Student: A protein surface that mixes greasy side chains, backbone polar groups and charges poses an awkward problem: a binder must cover the grease while replacing the hydrogen bonds it takes from water. How does that play out on this LysR-family transcriptional regulatory protein from Actinomycetes?

The target sequence is: MERHEVEALLTLAEELHFGRTARRLHVTPGRVSQTIRHLERRVGVPLFERTSRHVALTPVGKQLVDDVRPAYVQLQAGLARAIEAGRGHDGELTVGFVGAAAAGMVVDAEKQFRDLYPGCTVRLKEMHLGDAPQRLRDSEIDVMLGCFPIADSDLVTGPVLLTEQWLLAAPVGHRLARRSGVRVADLAGEVFLQAPCGLSFDGTRQGPGAETFQEILTLVSAGKGIFAVGAHTARFHDRPDIAYVPILDAPVLEWGPVWRASNANARVRGFVDALTGVTPR

The starting design, a 94-residue minibinder, is: GDRFVRRFLRLAQLFLRLLLLLKRSGHLRLARRYARYYRQYSRRFYRVRRASARNGKNRSGRSYYYRKYRFYLRQMDYFFNDAYSDYRFLRRSS

In silico complex, binder last:
Amino acid sequence: MERHEVEALLTLAEELHFGRTARRLHVTPGRVSQTIRHLERRVGVPLFERTSRHVALTPVGKQLVDDVRPAYVQLQAGLARAIEAGRGHDGELTVGFVGAAAAGMVVDAEKQFRDLYPGCTVRLKEMHLGDAPQRLRDSEIDVMLGCFPIADSDLVTGPVLLTEQWLLAAPVGHRLARRSGVRVADLAGEVFLQAPCGLSFDGTRQGPGAETFQEILTLVSAGKGIFAVGAHTARFHDRPDIAYVPILDAPVLEWGPVWRASNANARVRGFVDALTGVTPR
Amino acid sequence: GDRFVRRFLRLAQLFLRLLLLLKRSGHLRLARRYARYYRQYSRRFYRVRRASARNGKNRSGRSYYYRKYRFYLRQMDYFFNDAYSDYRFLRRSS
Repeated sequence: MERHEVEALLTLAEELHFGRTARRLHVTPGRVSQTIRHLERRVGVPLFERTSRHVALTPVGKQLVDDVRPAYVQLQAGLARAIEAGRGHDGELTVGFVGAAAAGMVVDAEKQFRDLYPGCTVRLKEMHLGDAPQRLRDSEIDVMLGCFPIADSDLVTGPVLLTEQWLLAAPVGHRLARRSGVRVADLAGEVFLQAPCGLSFDGTRQGPGAETFQEILTLVSAGKGIFAVGAHTARFHDRPDIAYVPILDAPVLEWGPVWRASNANARVRGFVDALTGVTPR
Repeated sequence: GDRFVRRFLRLAQLFLRLLLLLKRSGHLRLARRYARYYRQYSRRFYRVRRASARNGKNRSGRSYYYRKYRFYLRQMDYFFNDAYSDYRFLRRSS
């Protein structure tokens, strides 16, 4: 199996969309389709089911993906380690983050990292919601802080650095705003803002979309919908027109470092080690 | 479910043996690094297992716990192989 066939198989299995797969791989959708058809001919059976509106893995396709993905991740990681072995910790490291709490941790970790590895220039880059996976793939950033779990199979996470409760962000006049806590069932019928990496709940109505965290808070203030945020938001974004109400039965929100498996080098590992030594603000 | 649990337990056993090999070989810094990953993901896996056994009947909860199982298994597998690669490299270098 050629490298480009593996990448097409694994990426299409994640995206389940030829257009998005083609964008990630920097090829045309027709090229992706041709590559998959060639692989299916070699296997002798379909790996994907497809209609004009639907792409899904077949049982054989799922088994092949489950067998191939771990091996490909390890091959890329091994090559990356070999390439970087001659460089050690010298060079550049770009660290992505979203939000004030993440920024504080990244700044503190950079100080510790710089003391240990003065030959590495660290760049800090604030990210938009939803940008981070592609920026890791394009090497625009080397590591970021993100929420777990991460579905993307080409991304790797380090230890959980921060665990927090989910809060409902609602306008202060909202019927739920004065409660000491809410349950997920209390959210049924409410208008929920849409964001690329937001938590969603069954029974809510779809509200406006947002690209940035500040846009989310602005839309909440304007009464356009409610949203679930991490508990740190109340400390760093205490706005008089927004109420933050604990969601008592939502799963715990976990944060930590994320990087691409193919970019697992000494600088990334050293920075992740530094992150484990700082205290969340 | 049961398939993820069995696979995780076997991987955890292999990983623990590898950590002991790193320690006995004098590679204490690497052993501490990988022990951190081992402990974190083992703790998280078993915590999710207990929560799933009590609360996994809820429709939204079941999907969440399944994603967590797959996530922790994938992470353990990655770091086990990462540690094994480092061990093999260091063995050849000593």

Tutor: Every structure and binding effect here is computed, not measured. We compare each mutant with the baseline, the best design so far. The starting design has no reliable predicted placement on the target, so we cannot yet say what its residues touch.

Student: Suppose Y78I and F79Y were present, both in the binder's third helix. Would it be predicted to bind more poorly?

Tutor: Yes, more poorly. One swap trades an aromatic ring for a branched chain and the other adds a hydroxyl. The mutant has no dependable pose either, so contacts cannot explain the decline.

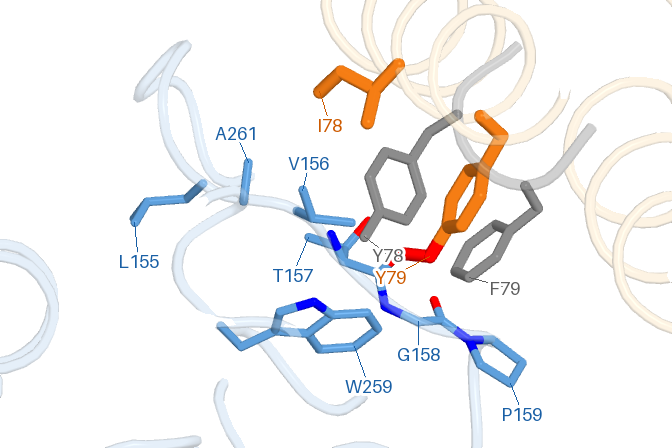
Y78I and F79Y near target residues L155 to P159 and W259, with old side chains gray, new ones orange and the target's residues blue. Here and below, any dashes link polar atoms that lie close in one sampled model; the discussion ignores those that don't recur across predictions.

Student: Take R33H and Y41Q in the second helix, with R74P in the third. Is this mutant predicted to bind more tightly than the baseline?

Tutor: No, less tightly, and its placement stays uncertain. Proline lacks the backbone NH a helix uses, so R74P may be disruptive, but the swaps cannot be judged separately.

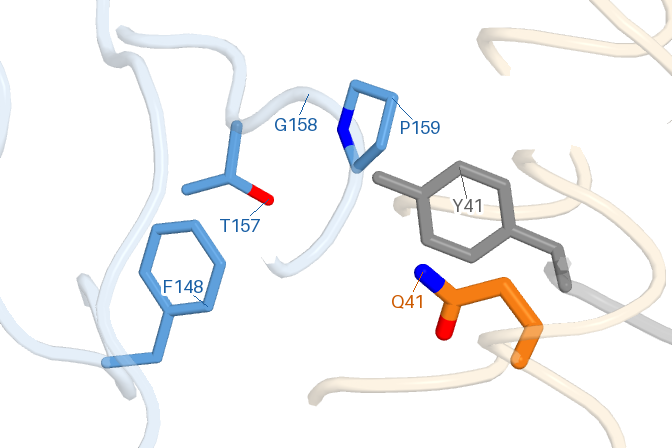
Y41Q with target residues F148, T157, G158 and P159.

Student: I'm curious whether F71H, in the third helix, leaves the target bound more firmly in the model.

Tutor: No, about as firmly. The ring becomes smaller and polar, but the binder still finds no convincing position. We keep the starting design.

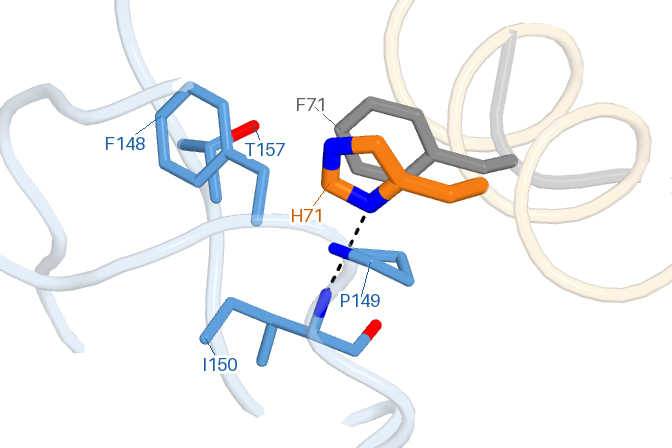
F71H with target residues F148, P149, I150 and T157.

Student: If Y78W were adopted on that helix, would the predictions make it worth keeping?

Tutor: Not especially; predicted binding barely changes. A larger ring offers more surface to bury, yet no clear pose emerges.

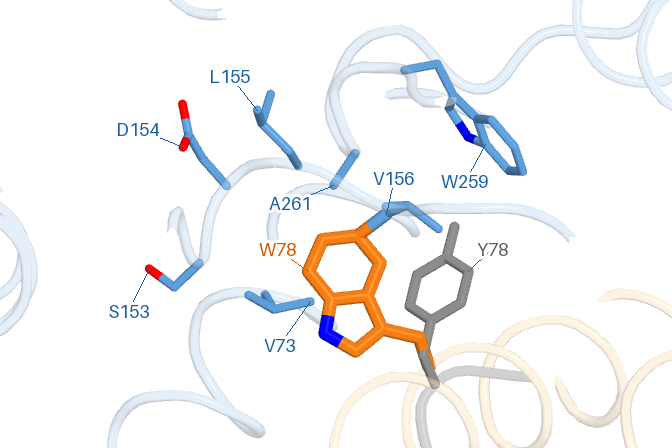
Y78W with target residues including V73, V156 and W259.

Student: Would the binder be expected to bind better or worse after Q75Y, N81Y and S85T, all in the third helix?

Tutor: Worse, apparently. Amides give way to bulky rings, and serine to a branched residue less suited to helices. Without a trustworthy pose, the cause remains open.

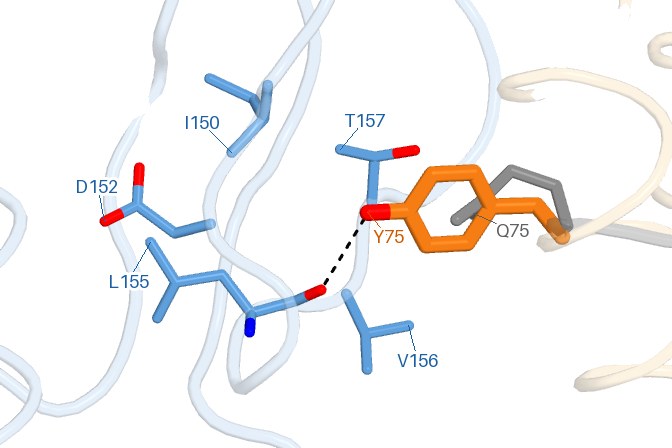
Q75Y with target residues I150, D152, L155, V156 and T157.

Student: What happens to predicted binding with Q40R, in the second helix?

Tutor: It likely goes down. The swap adds positive charge to an already arginine-rich binder, but there are no reliable contacts to explain the result.

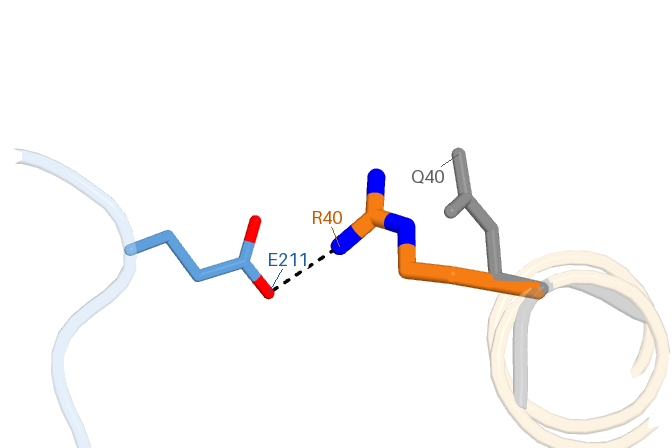
Q40R with target residue E211, the old binder superimposed on the mutant's pose.

Student: Suppose the third helix carried Y64F, R74I and F79Y. Would the model make this a poorer binder?

Tutor: Yes, a poorer one, again with no settled placement. Both mutants containing F79Y fare worse, though neither tests it alone.

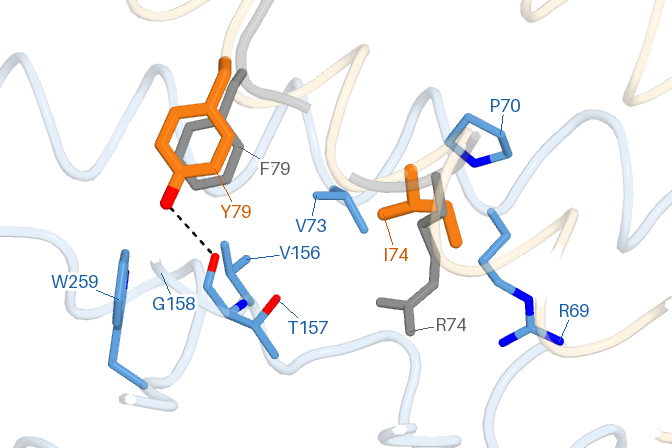
F79Y and R74I with target residues including V73, V156, T157 and W259.

Student: The binder's F79 has no known partners so far. Is the F79H mutant predicted to bind more tightly than the baseline?

Tutor: Yes, far more tightly, and a confident pose appears. H79 hydrogen-bonds to the backbone of the target's T157 and rests against its W259.

Histidine probably fits because its compact ring both packs and offers a polar nitrogen to the target's strand. Phenylalanine cannot make that bond, and tyrosine's hydroxyl sits farther out. F79H becomes the baseline.

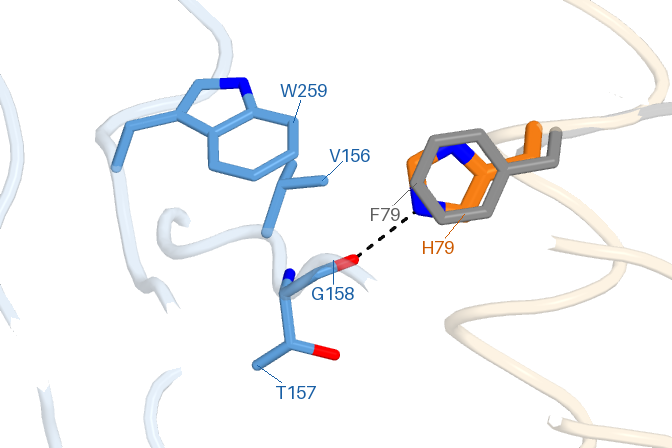
F79H with target residues V156, T157, G158 and W259.

Student: Now consider R44E, Q75L and D82Y. In the second helix, R44 touches the target's V160 and forms a salt bridge with E254. In the third, Q75 lies against the target's V156 and T157, hydrogen-bonding to T157's backbone and side chain, while D82 pairs with the target's R81 and R269. Do the swaps leave the target bound more firmly in the model?

Tutor: No, far less firmly, and the pose is no longer reliable. Glutamate would face a like charge, leucine cannot make glutamine's hydrogen bonds, and tyrosine lacks aspartate's charge. Any or all could be responsible, so we keep none.

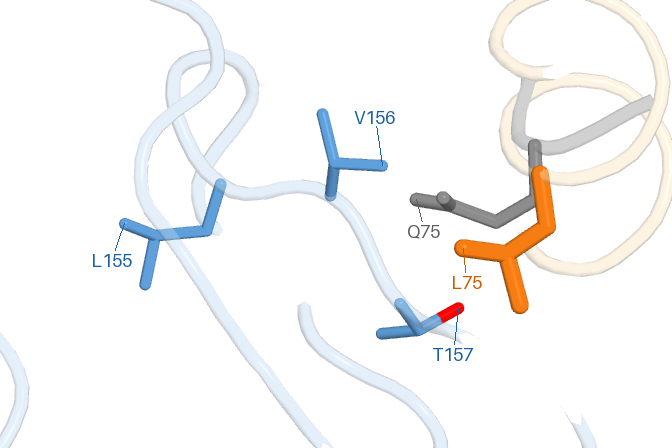
Q75L with target residues L155, V156 and T157, the mutant superimposed on the baseline's pose.

Student: G61, in the loop before the third helix, has no lasting contact, while F71 nestles against the target's F148, P149, I150 and T157. If G61L and F71H were adopted, would the predictions make them worth keeping?

Tutor: Yes, predicted binding improves greatly. L61 reaches the target's P251. H71 keeps phenylalanine's neighbors and adds a hydrogen bond to the backbone of I150. Elsewhere, the binder's Q40 meets the target's V160 and S60 bonds to the backbone of D202, while Y41 stops packing against G158 and R74 leaves S153.

Added nonpolar burial and a satisfied backbone group could both help. F71H alone changed little earlier, but that binder had no settled pose, so we cannot divide the credit. Both swaps join the baseline.

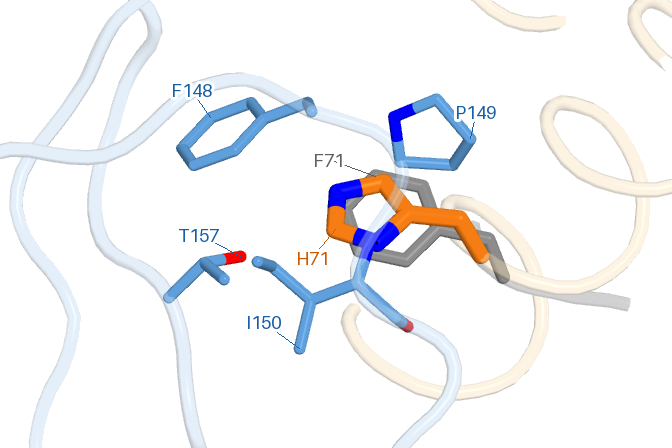
F71H with target residues F148, P149, I150 and T157.

Student: The binder's N81, in the third helix, leans on the target's Q74. Would it be expected to bind better or worse after N81R?

Tutor: Neither, it should be similar. The new arginine finds no lasting partner, while the binder's D86 gains a salt bridge with the target's own R81. Perhaps these offset each other, or the Q74 contact matters little. N81 stays.

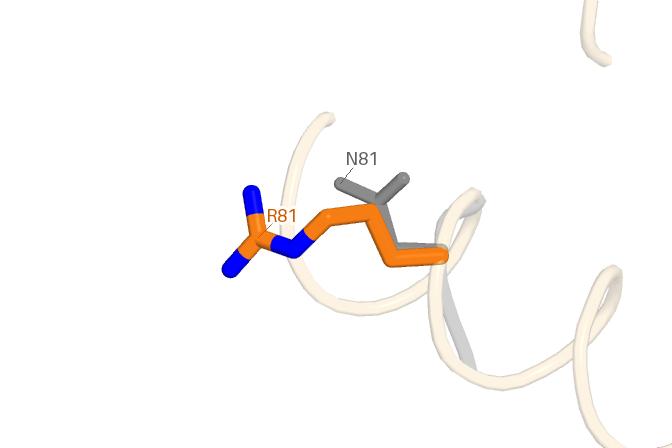
N81R, with the old binder superimposed on the mutant's pose and no target residue near enough to draw.

Student: Next come Y41F, S60P and K68M. Y41, in the second helix, hydrogen-bonds to the target's T157 side chain and the backbone of T157 and G158. The loop's S60 touches the target's F201 and hydrogen-bonds to D202. K68, in the third helix, lies against the target's P149, bonds to the backbone of V252 and pairs with E254. What happens to predicted binding?

Tutor: It likely goes up. F41 packs against the target's G158, and M68 keeps the P149 contact without lysine's polar bonds. P60 meets V184 and makes a backbone-to-backbone hydrogen bond with D202. The binder's L61 also gains the target's F201, S63 bonds to D202 and R67 to S200, while Y64 loses P149 and Y65 loses P251.

Proline may stiffen the loop in a useful shape, and the lost polar bonds may barely have repaid the cost of shedding water. No swap is isolated, and all three enter the baseline.

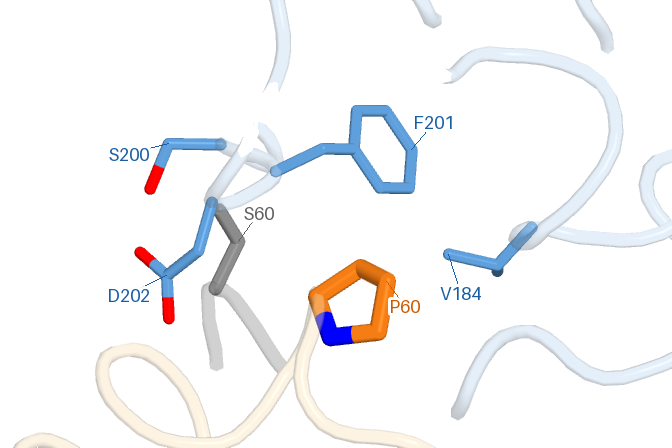
S60P with target residues V184, S200, F201 and D202.

Student: R36, in the second helix, lies across the target's P159 and T276 and hydrogen-bonds to T276. R88, in the third, has no regular partner. Suppose R36N and R88D were present. Would this be a poorer binder in the model?

Tutor: No, about as good as before. The shorter N36 only grazes P159 and T276, and D88 stays unengaged. This suggests that R36's contacts are dispensable, unless the charge change at 88 compensates. The baseline stands.

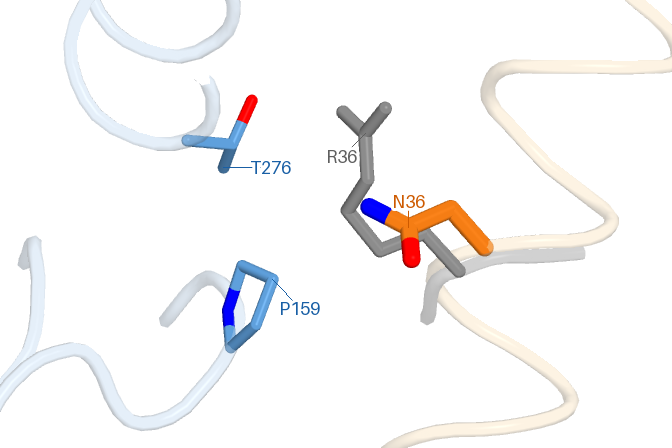
R36N with target residues P159 and T276.

Student: R47, also in the second helix, rests on the target's V252. Is the R47M mutant predicted to bind more tightly?

Tutor: No, about as tightly. M47 makes no persistent contact. The binder's R44 gains packing against the target's E254, while H79 loses V156 and S85 loses its bond to the target's R81. Position 47 seems peripheral, and the swap is not kept.

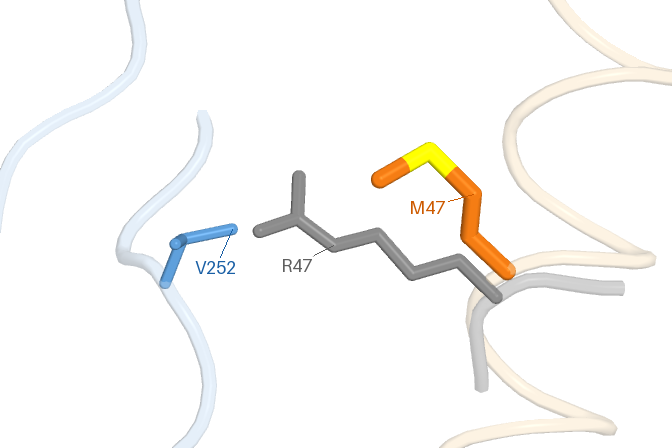
R47M with target residue V252.

Student: Which design comes out best overall?

Tutor: The one carrying Y41F, S60P, G61L, K68M, F71H and F79H. It has a confident modelled interface and is predicted to bind far better than the start.

Its sequence is: GDRFVRRFLRLAQLFLRLLLLLKRSGHLRLARRYARYYRQFSRRFYRVRRASARNGKNRPLRSYYYRMYRHYLRQMDYHFNDAYSDYRFLRRSS

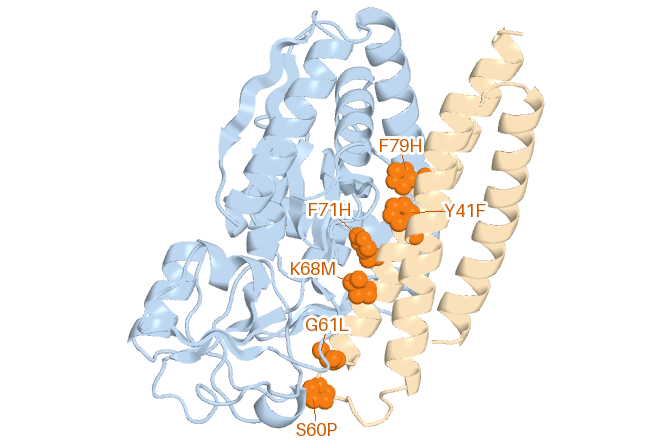
The final complex, with the target pale blue, the binder pale orange and side chains that differ from the start as orange spheres.

Student: So what does this target want from a binder?

Tutor: The predictions favor compact side chains that pack while hydrogen-bonding to the target's backbone. H79, beside the target's T157 and W259, has the clearest evidence. H71 at the target's I150 and Q75 at L155 and T157 follow the same pattern.

Around these, they favor nonpolar contact: the binder's P60 and L61 in the patch formed by the target's V184, F201 and P251, F41 on G158, and M68 on P149. That support comes from grouped swaps. Complementary charges complete the interface, with the binder's R44 facing the target's E254 and D82 facing its R81 and R269.

They give little reason to adjust binder positions 36, 47, 81 or 88. They argue against phenylalanine at 79, and probably tyrosine, and above all against giving up the charges at 44 and 82 together with the hydrogen-bonding amide at 75.